Researcher: The target is 6-carboxy-5,6,7,8-tetrahydropterin synthase, or possibly one domain of it. The site spans several helices, a strand and adjoining loops.

Target sequence: MRFRSTKTYGHDIGLSCCFRQWRSTSHCKFLHGYALAVHLEFEADDLDARSWVMDFGSLKPVRRWLEQTFDHKTLVAADDPLLSQMQAMDELGLIQLVVLPRVSCEAFADHIFAWVSGWLADQSLSPRIQLAEVHVREHGANAAKALA

Starting nanobody: QVQLVESGGGSVQAGGSLRLSCAASGSTKLLISMGWFRQAPGKEREGVAALSKEVGLTYYANSVKGRFTVSLDNAKNTVYLQMNSLKPEDTALYYCAATSPGIVSRWRGSGWDYWGQGTQVTVSA

Here is the predicted structure of the unmutated complex.
Amino acid sequence: MRFRSTKTYGHDIGLSCCFRQWRSTSHCKFLHGYALAVHLEFEADDLDARSWVMDFGSLKPVRRWLEQTFDHKTLVAADDPLLSQMQAMDELGLIQLVVLPRVSCEAFADHIFAWVSGWLADQSLSPRIQLAEVHVREHGANAAKALA
Amino acid sequence: QVQLVESGGGSVQAGGSLRLSCAASGSTKLLISMGWFRQAPGKEREGVAALSKEVGLTYYANSVKGRFTVSLDNAKNTVYLQMNSLKPEDTALYYCAATSPGIVSRWRGSGWDYWGQGTQVTVSA
């Protein structure tokens, strides 16, 4: 028997960010913004003494990291040819810049998956508790998932 | 938790050099950005130089470009600040900082989770 517990950080928590895909030939090449929703699924083969997969109260560091990464941030790919202009805006206090290897809904899901999985290991919660899925939603129409 | 310990501060004449070191210990594998801030008397704390381990980028305040170099020894979990051609206006308390997000913001320390106690750098005319 396997169990999954889910944690949702809905659009209402305000992970308000902007980014662009500089390689795009479409409107996605322009900076554009979303309040992301993030859904996490944790899996275990058993329940603990409290009949839980995990204690949701222990997830405050995950929320803090999500906020530090996305909330009121401009996210830019490290290879974006306009990175220096983005850095100049950050220097002026116009934006709060976060530089990632890649930027896209899928890349955000992957990035969150890696960090949360590392965090589970750091807290000695894995291997019993493993991250099965990260689901990142830009808005009602578009989302992406990273799966174990 | 992460602990950061700075060393290498001191007094030097204008034109001289110093190398600051910051050794990180604890849960360091989650750290993505490391960097240096400074605060001179009567001024706000400002970013000096930063480095992202994830993407290999470095960042420098305009006032130190060409004179300071930030670098990382991953094996020792130690970040360095090589300060050359020092000027009296570089006199400040220098802090090491680290965080998990790929932040390369230099003028406020907002979003940096871990800080050292600071090491004094004094540059005489």

How does the nanobody sit there?

Modeller: All structures and outcomes here are computed predictions, with nothing measured in an assay. Numbering is sequential along each chain, with no antibody scheme. The binder's CDR1 lies against the helix carrying target W115, CDR2 sits near target P101, and CDR3 reaches target Q68, E91 and V99. Each candidate is compared with its parent, the best design so far.

Researcher: Binder W107, in CDR3, rests against target E91. Is predicted binding diminished in the W107F variant?

Modeller: Yes, diminished. F107 makes no lasting contact, and binder L57 loses target L83 and V99. The smaller ring probably falls short of the glutamate. The parent stays.

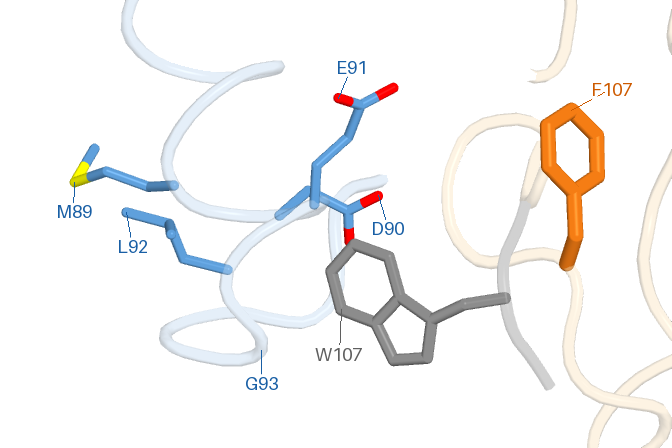
W107F near target D90, E91 and L92, with the old side chain gray, the new one orange and target residues blue. Dashes in these pictures mark polar contacts in a single prediction; a bond that most other predictions lack is treated as absent in the text.

Researcher: Binder L57 in CDR2 meets target L83 and V99, while binder P101 in CDR3 meets target W65 and Q68. Are L57I and P101D bad news for predicted binding?

Modeller: Yes, it suffers badly, and the parent stays. No reliable pose emerges. A charge beside tryptophan could be costly, but the changes can't be judged separately.

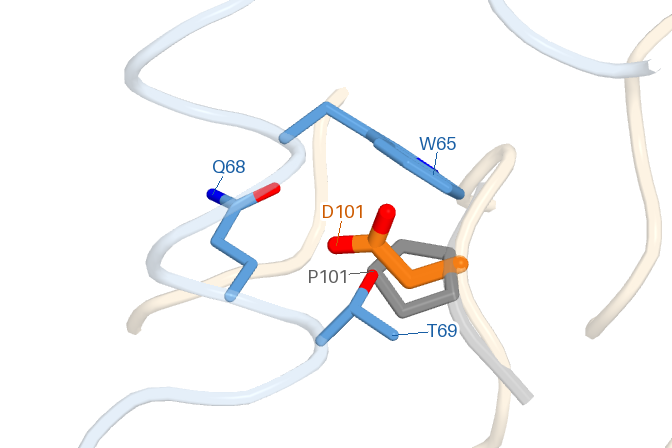
P101D with target W65, Q68 and T69.

Researcher: In CDR3, T99 grazes target Q68, S100 lies against target W115, and D113 forms a salt bridge with target R64 and a hydrogen bond with Q68. Would T99A, S100T and D113K disrupt binding?

Modeller: Yes, severely in the prediction, so they are dropped. The binder can't be placed with confidence. Lysine might repel target R64, though any of these changes could contribute.

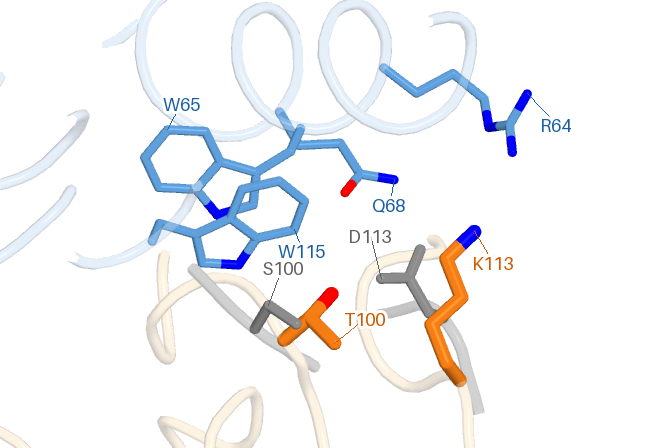
S100T and D113K among target R64, W65, Q68 and W115.

Researcher: Binder S105, also in CDR3, only brushes target D90. Is predicted binding diminished with S105R plus D113N, replacing that same aspartate?

Modeller: Yes, greatly, and the parent stands. Arginine near an aspartate sounds attractive, but there is no trustworthy pose to show a pairing or explain the loss.

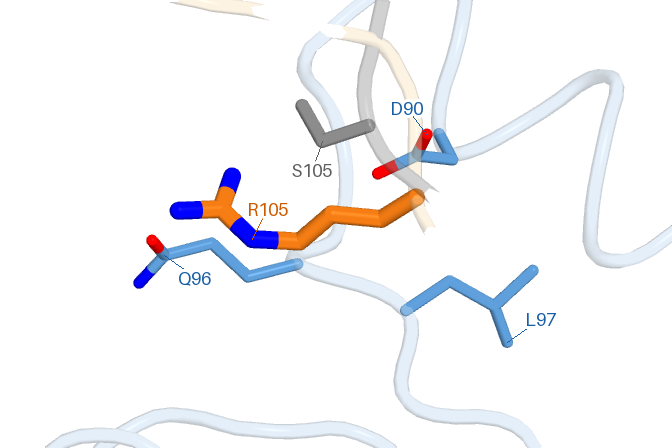
S105R beside target D90, Q96 and L97.

Researcher: Binder G111 in CDR3 hydrogen-bonds to target Q68 through its backbone. Is G111A, with S105L next to target D90, bad news?

Modeller: Yes, predicted binding suffers heavily, and neither is kept. The pose is again uncertain. Both add bulk, which the loop may struggle to accommodate.

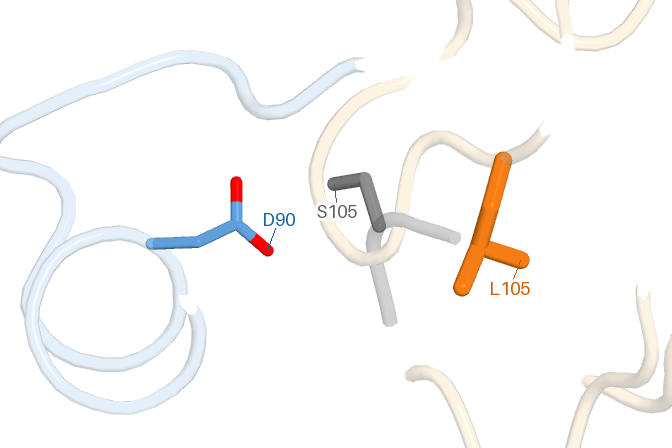
S105L near target D90, with the variant laid onto the parent's pose.

Researcher: Binder Y59 in CDR2 skims target E91. Would Y59R disrupt binding, together with G111F and D113S at the positions bonded to target Q68?

Modeller: Yes, modelled binding is disrupted, so the parent remains. R59 forms salt bridges with target D90 and E91, and binder S105 gains target Q96. But F111 and S113 hardly reach Q68, and binder G102 loses its backbone bond to target V99. Those losses probably outweigh the new charge pairing.

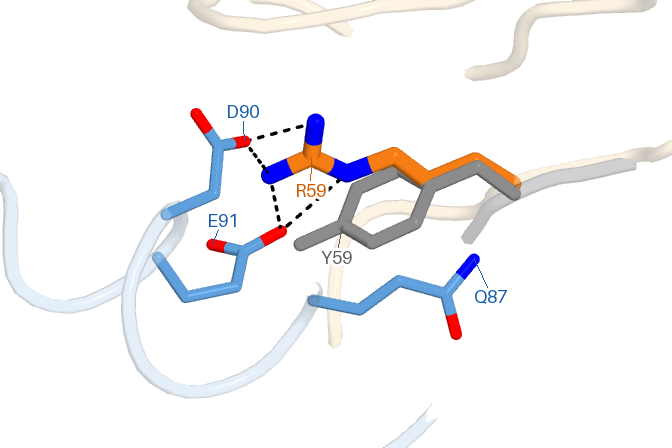
Y59R facing target Q87, D90 and E91.

Researcher: Back to binder P101, against target W65 and Q68. Is predicted binding diminished with P101V alone?

Modeller: No, it is enhanced, and this becomes the parent. V101 nestles against target Q68 and V98, and binder S100 gains a backbone hydrogen bond to target W65, although binder L57 loses target V99. Valine likely keeps a nonpolar contact while freeing the backbone from proline's ring.

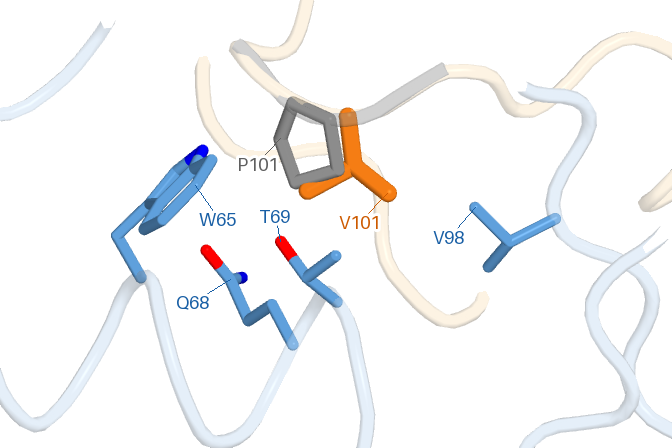
P101V among target W65, Q68, T69 and V98.

Researcher: Binder L30 in CDR1 sits against target W115, G118, W119 and D122. Binder L57 now meets target A78 and L83, and R106 in CDR3 is near the like-charged target K73. Are L30F, L57E and R106Y bad news?

Modeller: Yes, predicted binding falls sharply, with no dependable pose, and they are discarded. Phenylalanine might crowd the helix, or glutamate might suit its nonpolar neighbours poorly.

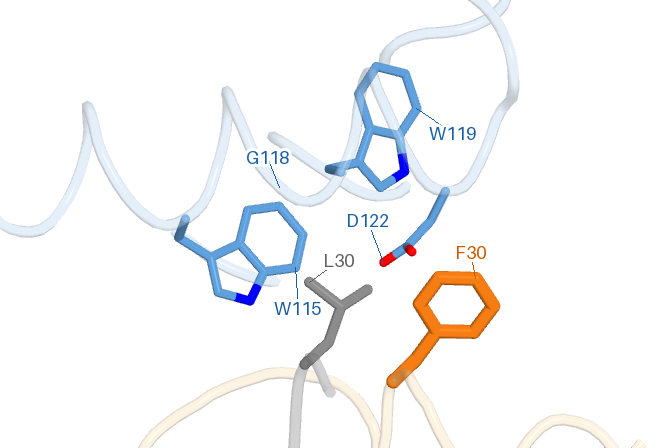
L30F against target W115, G118, W119 and D122.

Researcher: Binder S52 in CDR2 has no stable contact, and D113 still hydrogen-bonds to target Q68. Would S52N and D113L disrupt binding?

Modeller: No, they enhance predicted binding, and both carry forward. N52 just reaches target V99, while L113 lies against Q68. Nonpolar contact seems a workable substitute for that hydrogen bond, though either change could be responsible.

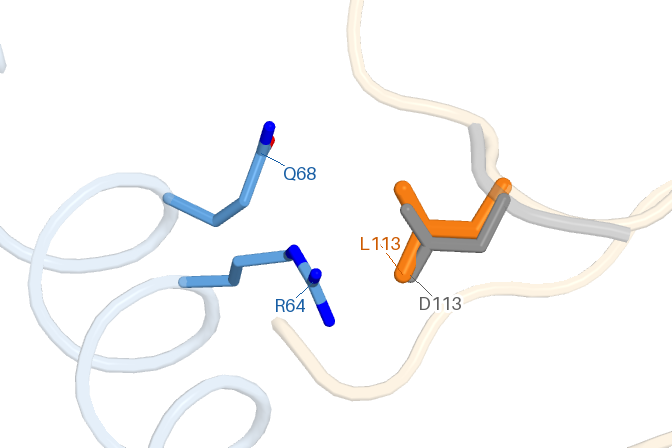
D113L beside target R64 and Q68.

Researcher: Binder S100 touches target W115 and bonds to target W65 through its backbone, as binder R106 now does to target D90. Is predicted binding diminished with S100P and R106S?

Modeller: No, it is about the same, so the parent is retained. P100 keeps both contacts and adds packing against W65, while S106 only grazes D90. A small gain and a small loss may cancel.

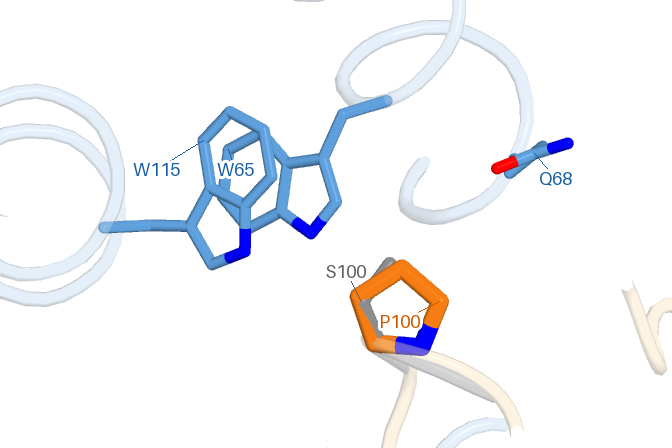
S100P with target W65, Q68 and W115.

Researcher: Binder E54 in CDR2 rests on target P101, R106 bonds to target D90, and W107 leans on target E91. Are E54L, R106S and W107F bad news?

Modeller: No, good news: predicted binding rises, giving a new parent. L54 stays on the proline, S106 keeps the backbone bond, and F107 again lacks a lasting contact. Binder L30 gains a backbone bond to target W115, N52 bonds to the backbone of target V99, and V55 packs against target L100, while binder V101 loses target T69. Leucine plausibly suits proline better than glutamate does, but it isn't tested alone. W107F, costly by itself earlier, is tolerated in this company.

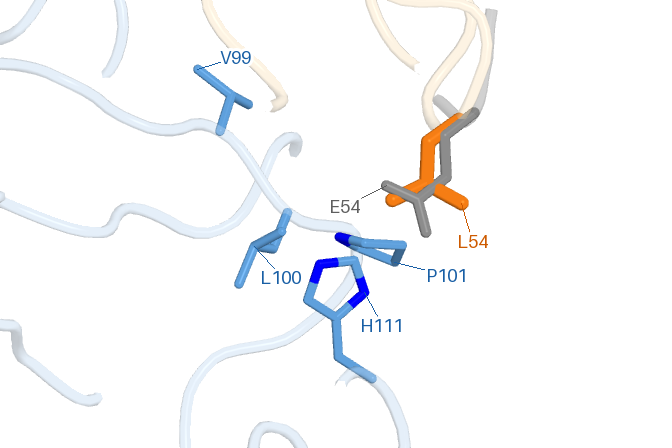
E54L near target V99, L100, P101 and H111.

Researcher: Binder L54 now covers target P101, and L113 meets target Q68. Would L54A and L113D disrupt binding?

Modeller: Yes, modelled binding weakens, and both leucines stay. A54 scarcely reaches the proline, while D113 regains its bonds to target R64 and Q68. Binder V104 gains target V99, but L30 loses its bond to target W115, and L57 loses target L83 and V99. The salt bridge apparently can't repay the lost packing.

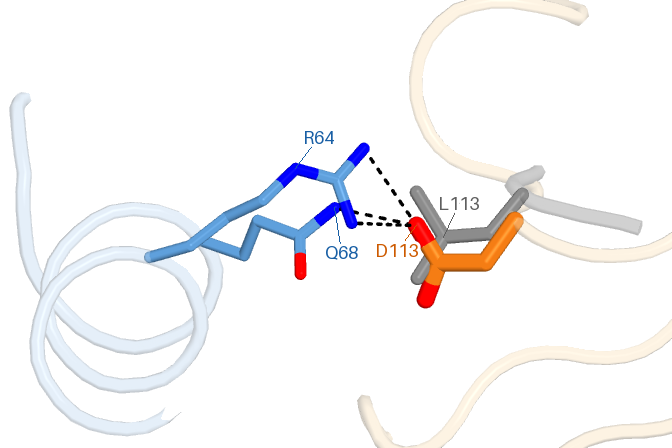
L113D beside target R64 and Q68.

Researcher: In CDR3, G102 pairs backbone to backbone with target V99, and V104 brushes target Q87. Is predicted binding diminished with G102A and V104L?

Modeller: No, it is enhanced, and this is the new parent. A102 keeps the pairing, and L104 lightly touches Q87 and V99. Binder S106 adds hydrogen bonds to target D90 and the backbone of target L97, and V55 gains target V99. Binder L30 loses its bond to target W115, and L57 its contacts with target L83 and V99. Together the changes may settle CDR3 along the strand.

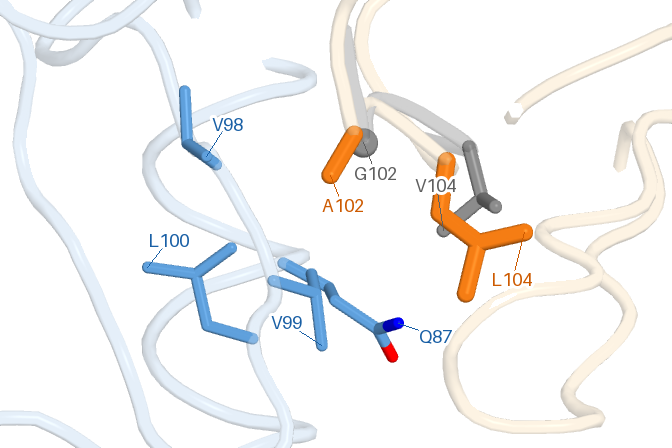
G102A and V104L with target Q87, V98, V99 and L100.

Researcher: Binder Y59 now lies against target Q87 and E91, hydrogen-bonding to the latter. Binder V101 meets target Q68, and L104 skims target Q87 and V99. Are Y59W, V101L and L104G bad news?

Modeller: Yes, predicted binding suffers, so the parent holds. W59 has no persistent contact, and L101 still meets Q68. G104 makes backbone bonds to target Q87 and L97, and binder L57 regains target V99, but S106 loses its new bonds to target D90 and L97. Losing tyrosine's hydroxyl and loosening the loop could both matter.

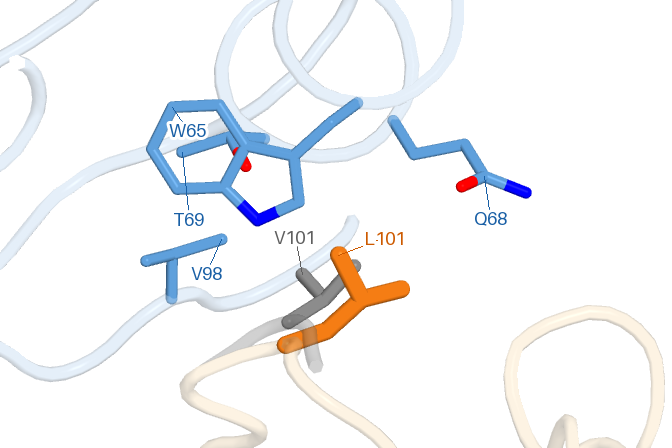
V101L among target W65, Q68, T69 and V98.

Researcher: Binder V55 in CDR2 fits against target A78, V99, L100 and P101. Would V55T disrupt binding?

Modeller: No, predicted binding looks undisturbed, and the parent keeps its valine. T55 touches the same residues, suggesting that their shared branched shape matters more than polarity.

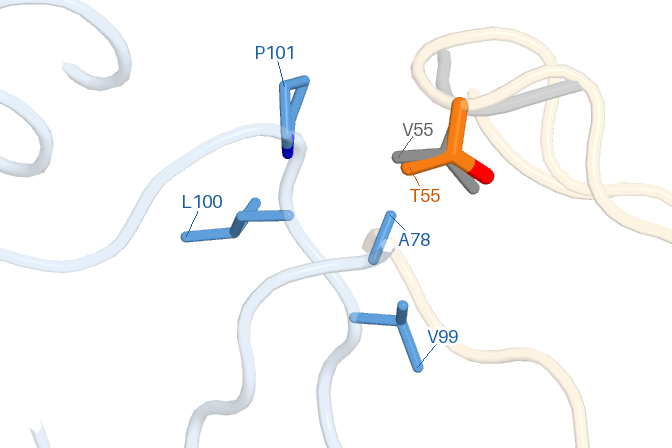
V55T against target A78, V99, L100 and P101.

Researcher: Binder L30 still covers target W115, G118, W119 and D122. Binder A102 pairs with target V99, and S105 touches target Q87 and hydrogen-bonds to target D90. Is predicted binding diminished with L30T, A102L and S105W?

Modeller: Yes, greatly, and none is kept. T30 still touches both tryptophans and makes backbone bonds to W115 and D122. L102 lies against target V98, V99 and L100 without the backbone pairing, and W105 rests on D90 without the hydrogen bond. Binder K29 gains target G118 and A121, but S27 trades its bond to target D122 for packing, N52 loses its bond to target V99, and Y59 loses target Q87. The added bulk may push the binder out of register.

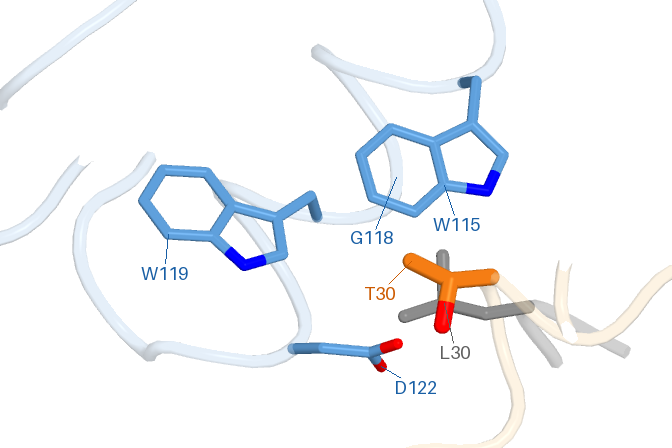
L30T against target W115, G118, W119 and D122.

Researcher: Which design is best overall?

Modeller: The candidate that introduces G102A and V104L, which also carries S52N, E54L, P101V, R106S, W107F and D113L. Its predicted binding is far better than the starting design's, with a confidently modelled interface.

Final sequence: QVQLVESGGGSVQAGGSLRLSCAASGSTKLLISMGWFRQAPGKEREGVAALNKLVGLTYYANSVKGRFTVSLDNAKNTVYLQMNSLKPEDTALYYCAATSVAILSSFRGSGWLYWGQGTQVTVSA

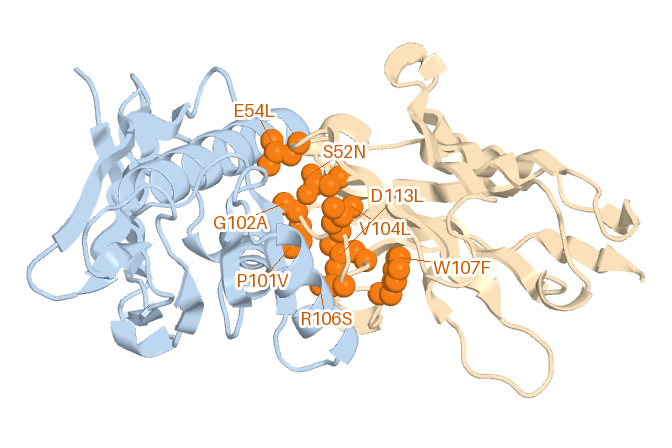
The whole final complex, with the target pale blue, the binder pale orange and side chains that differ from the start as orange spheres.

Researcher: What does this target want from a binder?

Modeller: The predictions favor hydrogen bonds to the target's strand backbone, made by binder N52 and A102 at target V99 and by binder S106 at target L97. Around them they favor modest nonpolar side chains: binder L30 on target W115 and W119, L54 on target P101, and V101 and L113 by target Q68. Binder position 55 accepts valine or threonine. Neutral polar groups complete the interface, with binder S27 at target D122, Y59 at target E91, and S105 and S106 at target D90.

They disfavor bulky residues at binder 102 and 105, charges at 57 and 101, and pursuing salt bridges at the expense of packing or backbone bonds. Those warnings come from combined changes, so they are tentative; P101V is the only predicted gain isolated by a single change.